The target is the acyl carrier protein of Nitrosomonas marina: MSANKVVKGILSEKLGVDRRSIRMESRIGDDLGADSLKYLEIIIALESGLDIRIEDADAEKVVTVRDLLDVVRNEVDLKRQAKAA

The starting antibody Fv, with VH and VL each numbered sequentially: VH: QVQLVQSGAEVKKPGSSVKVSCKASGGSFSDYRIGWVRQAPGQGLEWVGSVFPEFGVPNYARKFQGRVTITADKSSNIAYMELTSLRFEDTAVYYCARVVFGLSLSEPISRYIYVDVWGQGTTVTVSS VL: QSALTQPPSASGSPGQSVTISCTGTYNDARRLNAVSWYQQHAGKVPKLMIFEDSKRPSGVPDRFSGSKSGNTASLTVSGLQAEDEADYYCSSRAGGPTDLVFGGGTKLTVL

Co-folded model of the target and the binder:
């Protein structure tokens, strides 16, 4: 399952929004309605589902769906590199 | 109430493989990782790994990397652990476990992960 | 070679209180992640006694209490009863986000 599908799926489930309305430029707070607690729930769902660590500093910089997807892809890539070592 | 029911005891020779199943009844695997914990005779609890059934993403403890495969079929609510190249030291009871994760709001705020439901255990004996 | 250190044994007489420690080292924030505790009677499956440091599942008596300060978690069993004789394990998240680690276990003897 691609990172794009996973991220959109979790956003849709946790925020109660239609997956088809989620765009890369959508703001997770302003456009999709996440408050701070709900955003942390999304981060934890991604970490546990994908077995990745998202550092607080990286999570704090996320504004859009594209930002979140970029963080997730980077962590998946780092996990793949660490496993190969 | 959720129950985890495991497959029966196995007796295996060194170098062979074992596959243990774990079926959830009275509930679903959704939103949980399904983990495996083993306990050799007279020893403590040891984490083997887990899978997130919705995404099929596994985690394996370093000790087992390369010898273990953990999978799940979310439609049937069955998870599997396969351990290969069995050694005498793999003799243990293998527990499946429903793993809960989330955010603790206690000060300081922290992430938690724990087992809330245990299977009955499957004894795997490696004997020549 | 657990990241969580427990004493190998503890003991007390009926009616007394016993505290079992669980000390960890992690590379983040210098704080122990949220801790859970499991009771295991001989030949039985483990049972969750405490989660999120201090919460009790339904059906666990309130004489079992958990706390955490700094890098040490504690399980206290008050009003000790013969049935409390068991092995006790602490557990927390390890280095990886879905890795669990268990302490080495503490054998509690009721004298």
């Amino acid at each position: 399952m691609s990172a794009n599908k996973v991220v959109k799926g979790i956003l849709s489930e946790k925020l109660g929004v239609d997956r088809r309305s989620i765009r890369m430029e959508s703001r997770i707070g302003d456009d999709l309605g996440a408050d701070s607690l709900k955003y942390l729930e999304i981060i934890i769902a991604l970490e546990s589902g994908l077995d990745i660590r998202i550092e607080d500093a990286d999570a704090e910089k996320v504004v859009t769906v594209r930002d979140l997807l970029d963080v997730v892809r980077n962590e998946v890539d780092l996990k793949r590199q660490a496993k190969a070592a | 109430q959720v129950q985890l029911v495991q497959s029966g005891a196995e007796v295996k020779k060194p170098g062979s493989s074992v596959k243990v199943s774990c079926k959830a009844s009275g509930g679903s695997f959704s939103d949980y990782r399904i983990g495996w914990v083993r306990q050799a005779p007279g020893q403590g609890l040891e984490w083997v790994g887990s899978v997130f059934p919705e995404f099929g993403v596994p985690n394996y403890a370093r000790k087992f990397q390369g010898r273990v495969t953990i999978t799940a079929d979310k439609s049937s609510n069955i998870a599997y652990m396969e351990l290969t190249s069995l050694r005498f030291e793999d003799t243990a009871v293998y527990y499946c476990a429903r793993v809960v994760f989330g955010l603790s709001l206690s000060e300081p705020i922290s992430r938690y992960i724990y087992v809330d439901v245990w299977g009955q255990g499957t004894t795997v004996t490696v004997s020549s | 070679q657990s990241a969580l250190t427990q004493p190998p044994s503890a003991s007390g007489s009926p009616g007394q209180s016993v505290t079992i420690s669980c000390t960890g080292t992690y590379n983040d924030a210098r704080r122990l992640n949220a801790v859970s505790w499991y009771q295991q009677h001989a030949g039985k499956v483990p049972k969750l006694m405490i989660f999120e440091d201090s919460k009790r599942p339904s059906g666990v008596p309130d004489r079992f209490s958990g706390s955490k300060s700094g890098n040490t978690a504690s399980l206290t069993v008050s009003g000790l009863q013969a049935e409390d004789e068991a092995d006790y394990y602490c557990s927390s998240r390890a280095g990886g986000p879905t890795d669990l680690v268990f302490g080495g276990g503490t054998k509690l003897t009721v004298l």

Every structure and binding outcome here comes from computation, not experiment.

## Step 1: VH F55L and L105F

Together, VH F55L and L105F are predicted to be deleterious. In the incumbent, the best design so far, VH F55 in CDR-H2 nestles against the target's M1, V6, I10 and G49, while VH L105 in CDR-H3 touches the target's L37. The variant cannot be placed reliably on the target. Leucine may cover less of that greasy patch than a ring does, but either edit could be responsible.

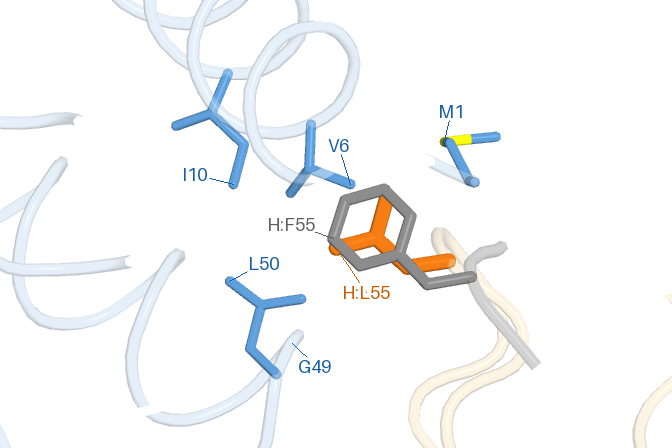
VH F55L beside target M1, V6, I10, G49 and L50, with the old side chain gray, the new one orange and target residues blue. Only one of the repeated predictions is pictured each time, with dashes for its possible hydrogen bonds; a bond that most other predictions lack is treated as absent in the text.

## Step 2: VH L105F and VL T98K

Predicted binding is sharply reduced when VH L105F is paired with VL T98K. VL T98, in CDR-L3, sits against the target's S48 and D51 and hydrogen-bonds to D51 through both backbone and side chain. Lysine complements aspartate in charge, yet may be too long for this close fit. The new pose is uncertain, and the edit to VH L105, the contact for target L37, could also contribute.

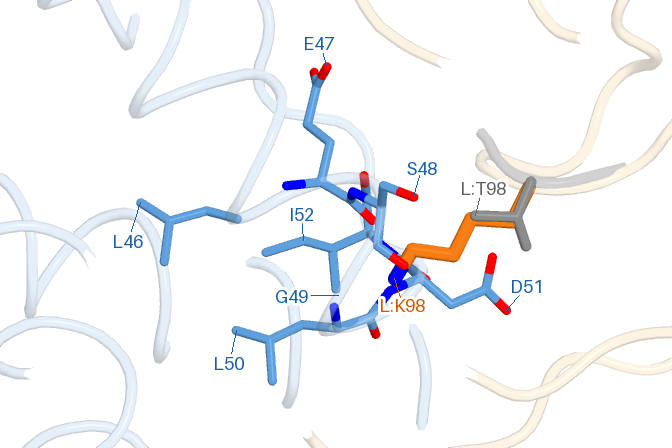
VL T98K, laid onto the earlier pose, near target S48 and D51.

## Step 3: VH S110H and R111K

With VH S110H and R111K in CDR-H3, computed binding goes down steeply. VH S110 has no lasting contact, but VH R111 lies along the target's I44 and E47 and forms salt bridges with E47 and D56. No dependable pose emerges for the variant. Lysine may not span both acids as arginine's broad head does, though the histidine could also disturb the loop.

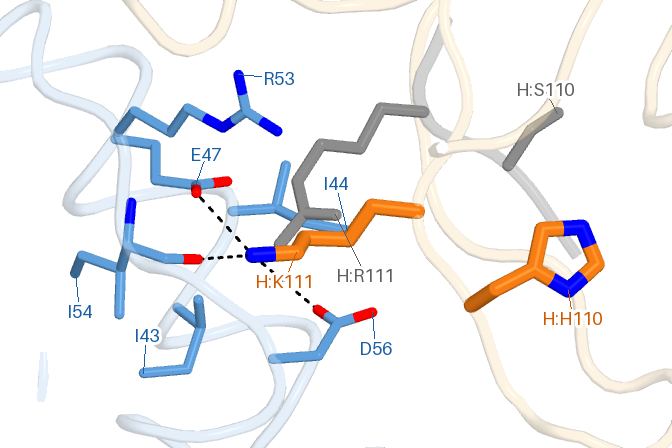
VH R111K and S110H near target I44, E47 and D56.

## Step 4: VH F55A

On its own, VH F55A is predicted to be very harmful. The ring that covers the target's M1, V6, I10 and G49 shrinks to a methyl group, and the binding mode becomes unclear. This suggests that the patch needs a large side chain to bury it.

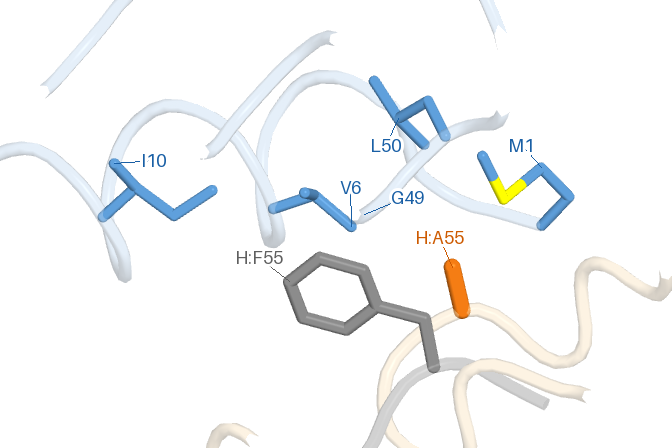
VH F55A facing target M1, V6, I10, G49 and L50.

## Step 5: VH R33L

VH R33L, in CDR-H1, is predicted to diminish binding greatly. The incumbent's arginine hydrogen-bonds to the backbone of the target's S48. Leucine's side chain cannot donate such a bond, which may be why the variant finds no convincing position on the target.

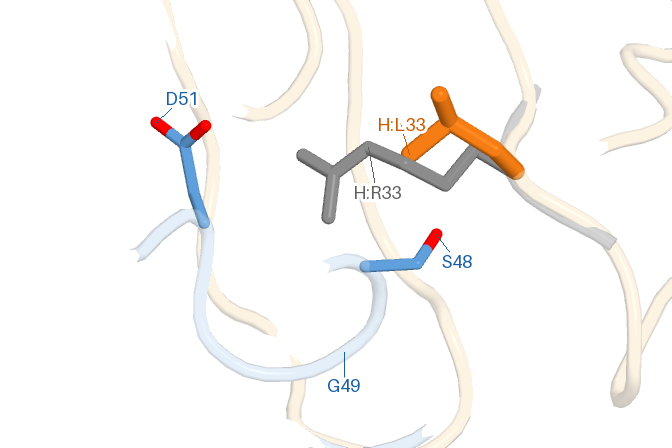
VH R33L, laid onto the earlier pose, near target S48, G49 and D51.

## Step 6: VH L103F

VH L103F is predicted to be beneficial. Leucine at this CDR-H3 position touches the target's L40 and I44; phenylalanine keeps those and reaches L37 and E41 too. The broader ring probably buries more of this largely hydrophobic helix face. The edit is carried forward into a new incumbent.

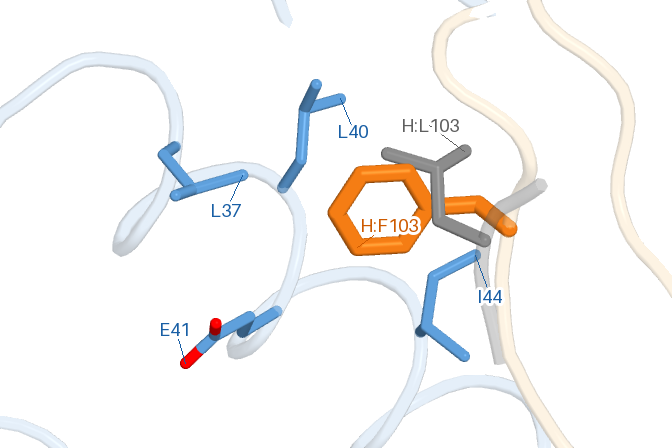
VH L103F against target L37, L40, E41 and I44.

## Step 7: VH R33S and F101W

Computed binding drops a long way with VH R33S and F101W. Both original residues meet the target's S48, R33 by a backbone hydrogen bond and F101 by resting against it from CDR-H3. Serine is probably too short to keep the bond, and tryptophan may crowd the site. The variant's pose is unresolved, and the two effects cannot be separated.

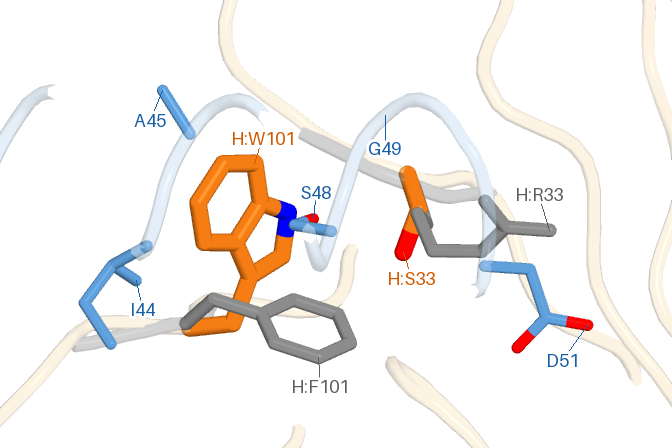
VH F101W and R33S, laid onto the earlier pose, near target I44, S48 and G49.

## Step 8: VH N59E

VH N59E is predicted to be strongly deleterious. This CDR-H2 asparagine touches and hydrogen-bonds to the target's D51, whereas the glutamate variant has no trustworthy pose. A longer side chain that brings negative charge next to an aspartate is a likely source of repulsion.

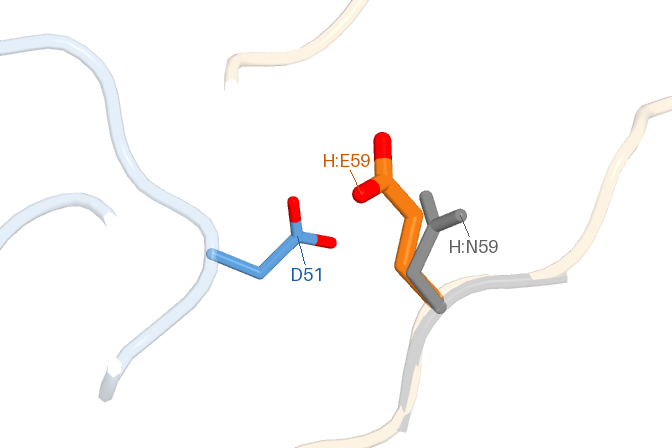
VH N59E, laid onto the earlier pose, beside target D51.

## Step 9: VH Y32L

Predicted binding is much reduced by VH Y32L. The CDR-H1 tyrosine has no persistent contact with the target, so contacts do not explain the loss, or why the pose becomes uncertain. It may help shape the loop that presents VH R33.

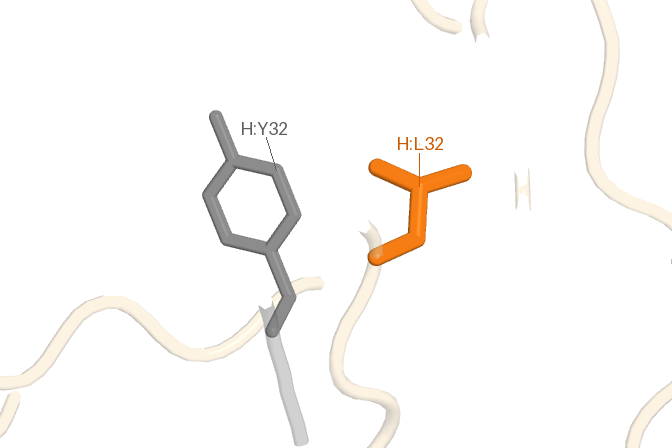
VH Y32L, laid onto the earlier pose, with no target residue close enough to show.

## Step 10: VH F101T

VH F101T is predicted to be highly harmful. The phenylalanine leans on the target's S48, and with threonine the complex no longer takes a reliable shape. A small polar side chain plausibly leaves a gap where the ring fits between target and binder loops.

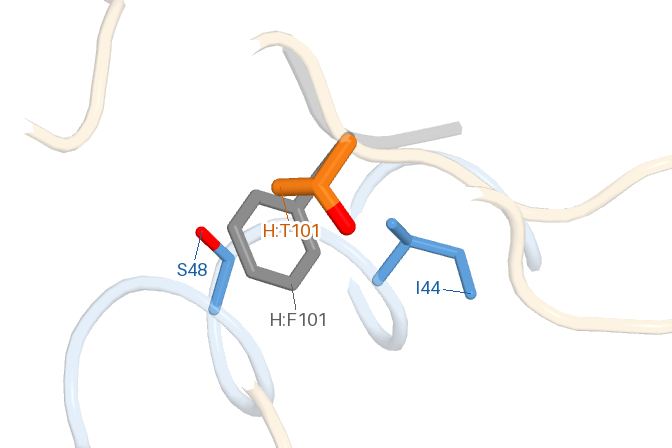
VH F101T, laid onto the earlier pose, near target I44 and S48.

## Step 11: VH F52L

With VH F52L, computed binding goes down substantially. The CDR-H2 ring lies over the target's G49, and the leucine variant cannot be positioned with any certainty. Glycine leaves the backbone exposed, and a flat ring probably covers it better than a branched side chain.

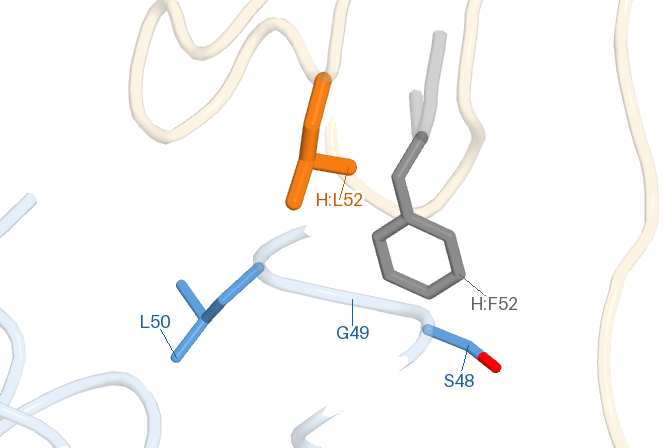
VH F52L beside target S48, G49 and L50.

## Step 12: VL A29G and D99T

VL A29G and D99T together are predicted to boost binding. Neither position, in CDR-L1 and CDR-L3 respectively, holds a contact with the target before or after, so the cause is unclear. Removing a negative charge next to VL T98, which binds the target's D51, might help, as might glycine's flexibility. Both edits join the incumbent, with neither tested alone.

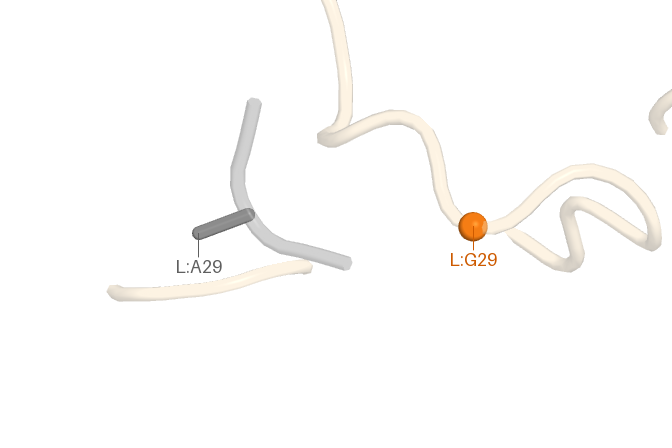
VL A29G, with the old binder laid onto the new pose and no target residue close enough to show.

## Step 13: VH L105N

VH L105N is predicted to diminish binding. By now the leucine only grazes the target's L40, and asparagine makes no lasting contact at all. Even this marginal position may benefit from a nonpolar side chain beside the target's leucines.

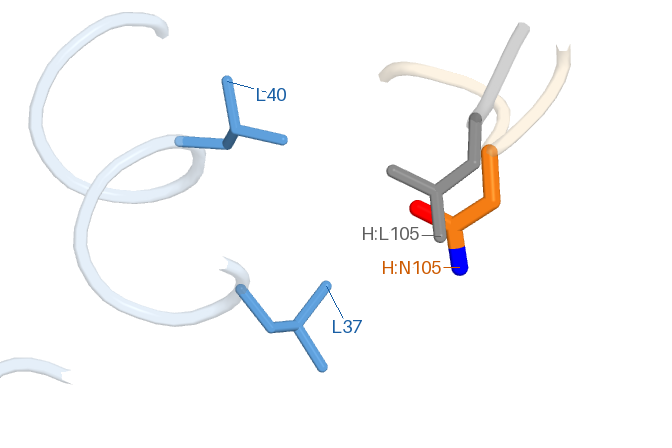
VH L105N near target L37 and L40.

## Step 14: VH V99Q

Predicted binding is improved by VH V99Q. Neither valine nor glutamine at the base of CDR-H3 engages the target, but elsewhere VH F55 gains a contact with the target's L50. The effect is presumably indirect, perhaps a small shift in how the loops sit. The edit is kept in the incumbent.

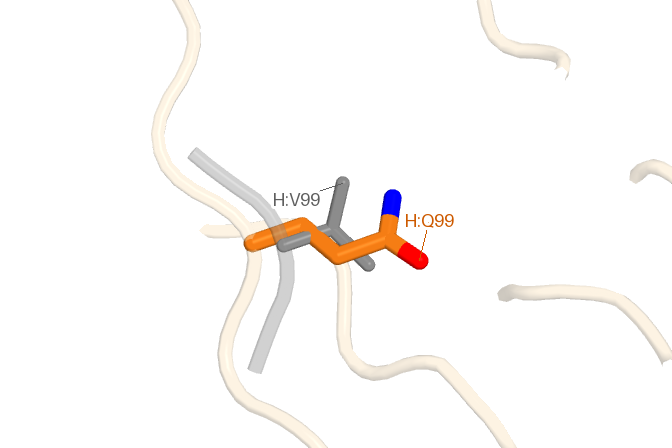
VH V99Q, with no target residue close enough to show.

## Step 15: VH N59R

VH N59R is predicted to be harmful. The asparagine now simply touches the target's D51. Arginine keeps that contact and adds a salt bridge, while VH R111 gains close contact with the target's E47, so the contacts do not account for the decline. Since glutamate also fares badly here, the site may prefer a compact, neutral residue to a long one of either charge.

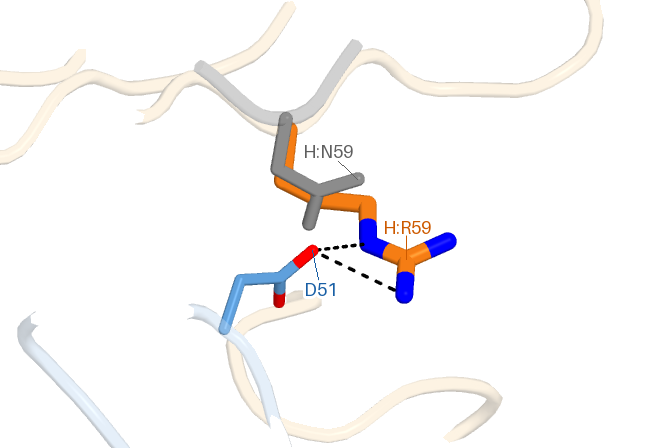
VH N59R beside target D51.

## Step 16: VH G102Y

Computed binding falls heavily with VH G102Y. This CDR-H3 glycine just brushes the target's I44, and the tyrosine variant has no well-defined pose. There may be no room for a ring, or the loop may need glycine's backbone freedom to position VH F101 and F103.

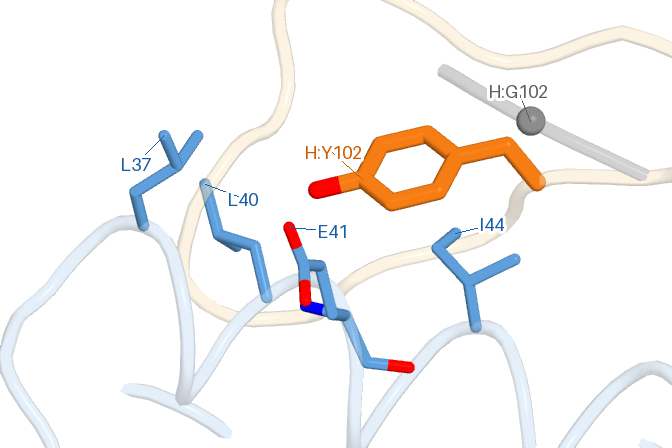
VH G102Y, laid onto the earlier pose, near target L37, L40, E41 and I44.

## Step 17: VH F55Y

VH F55Y is predicted to be neutral. Tyrosine retains the contacts with the target's M1, V6, I10 and G49 but loses L50, while VH L105 picks up the target's L37. Set beside the alanine result, this suggests that the ring matters and an added hydroxyl is tolerated. The incumbent stays as it is.

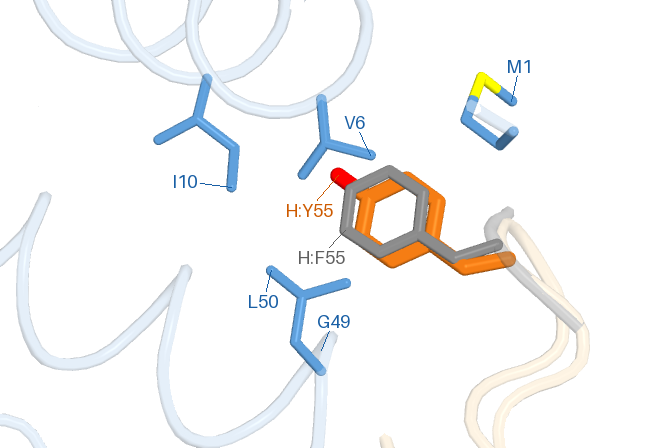
VH F55Y against target M1, V6, I10, G49 and L50.

## The final design

The best design carries VH V99Q and L103F with VL A29G and D99T. Its predicted binding is greatly improved over the start, and its interface is modelled with confidence.

Its sequence is: VH: QVQLVQSGAEVKKPGSSVKVSCKASGGSFSDYRIGWVRQAPGQGLEWVGSVFPEFGVPNYARKFQGRVTITADKSSNIAYMELTSLRFEDTAVYYCARQVFGFSLSEPISRYIYVDVWGQGTTVTVSS VL: QSALTQPPSASGSPGQSVTISCTGTYNDGRRLNAVSWYQQHAGKVPKLMIFEDSKRPSGVPDRFSGSKSGNTASLTVSGLQAEDEADYYCSSRAGGPTTLVFGGGTKLTVL

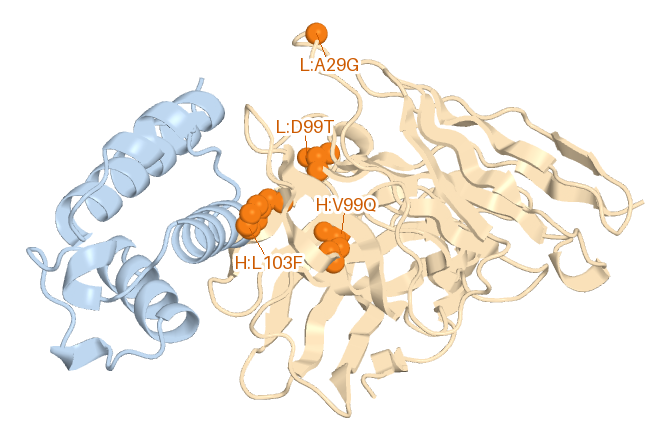
The whole final complex, with the target pale blue, the binder pale orange and side chains that differ from the start as orange spheres.

## What this target wants

The predictions favor aromatic rings on two hydrophobic patches. The target's M1, V6, I10 and G49 take phenylalanine or tyrosine at VH 55, and its L37, L40 and I44 prefer phenylalanine to leucine at VH 103. Between them, the target's S48 and G49 are best served by VH F52 and F101, with VH R33 donating a backbone hydrogen bond.

The acidic residues appear to need fit as well as charge. In the final model, VH R111 bridges the target's E47 and D56, and the backbone of VH I109 also bonds to D56. The target's D51 is held by short, neutral VH N59 and VL T98, although VL T98 and VH R111 are only ever edited alongside other residues.

The predictions argue against shrinking the rings, putting a long charged side chain at VH 59, adding bulk at VH G102 or making VH L105 polar. Residues that do not touch the target matter too: the models favor keeping VH Y32, and adopting VH Q99 and the pair VL G29 and T99.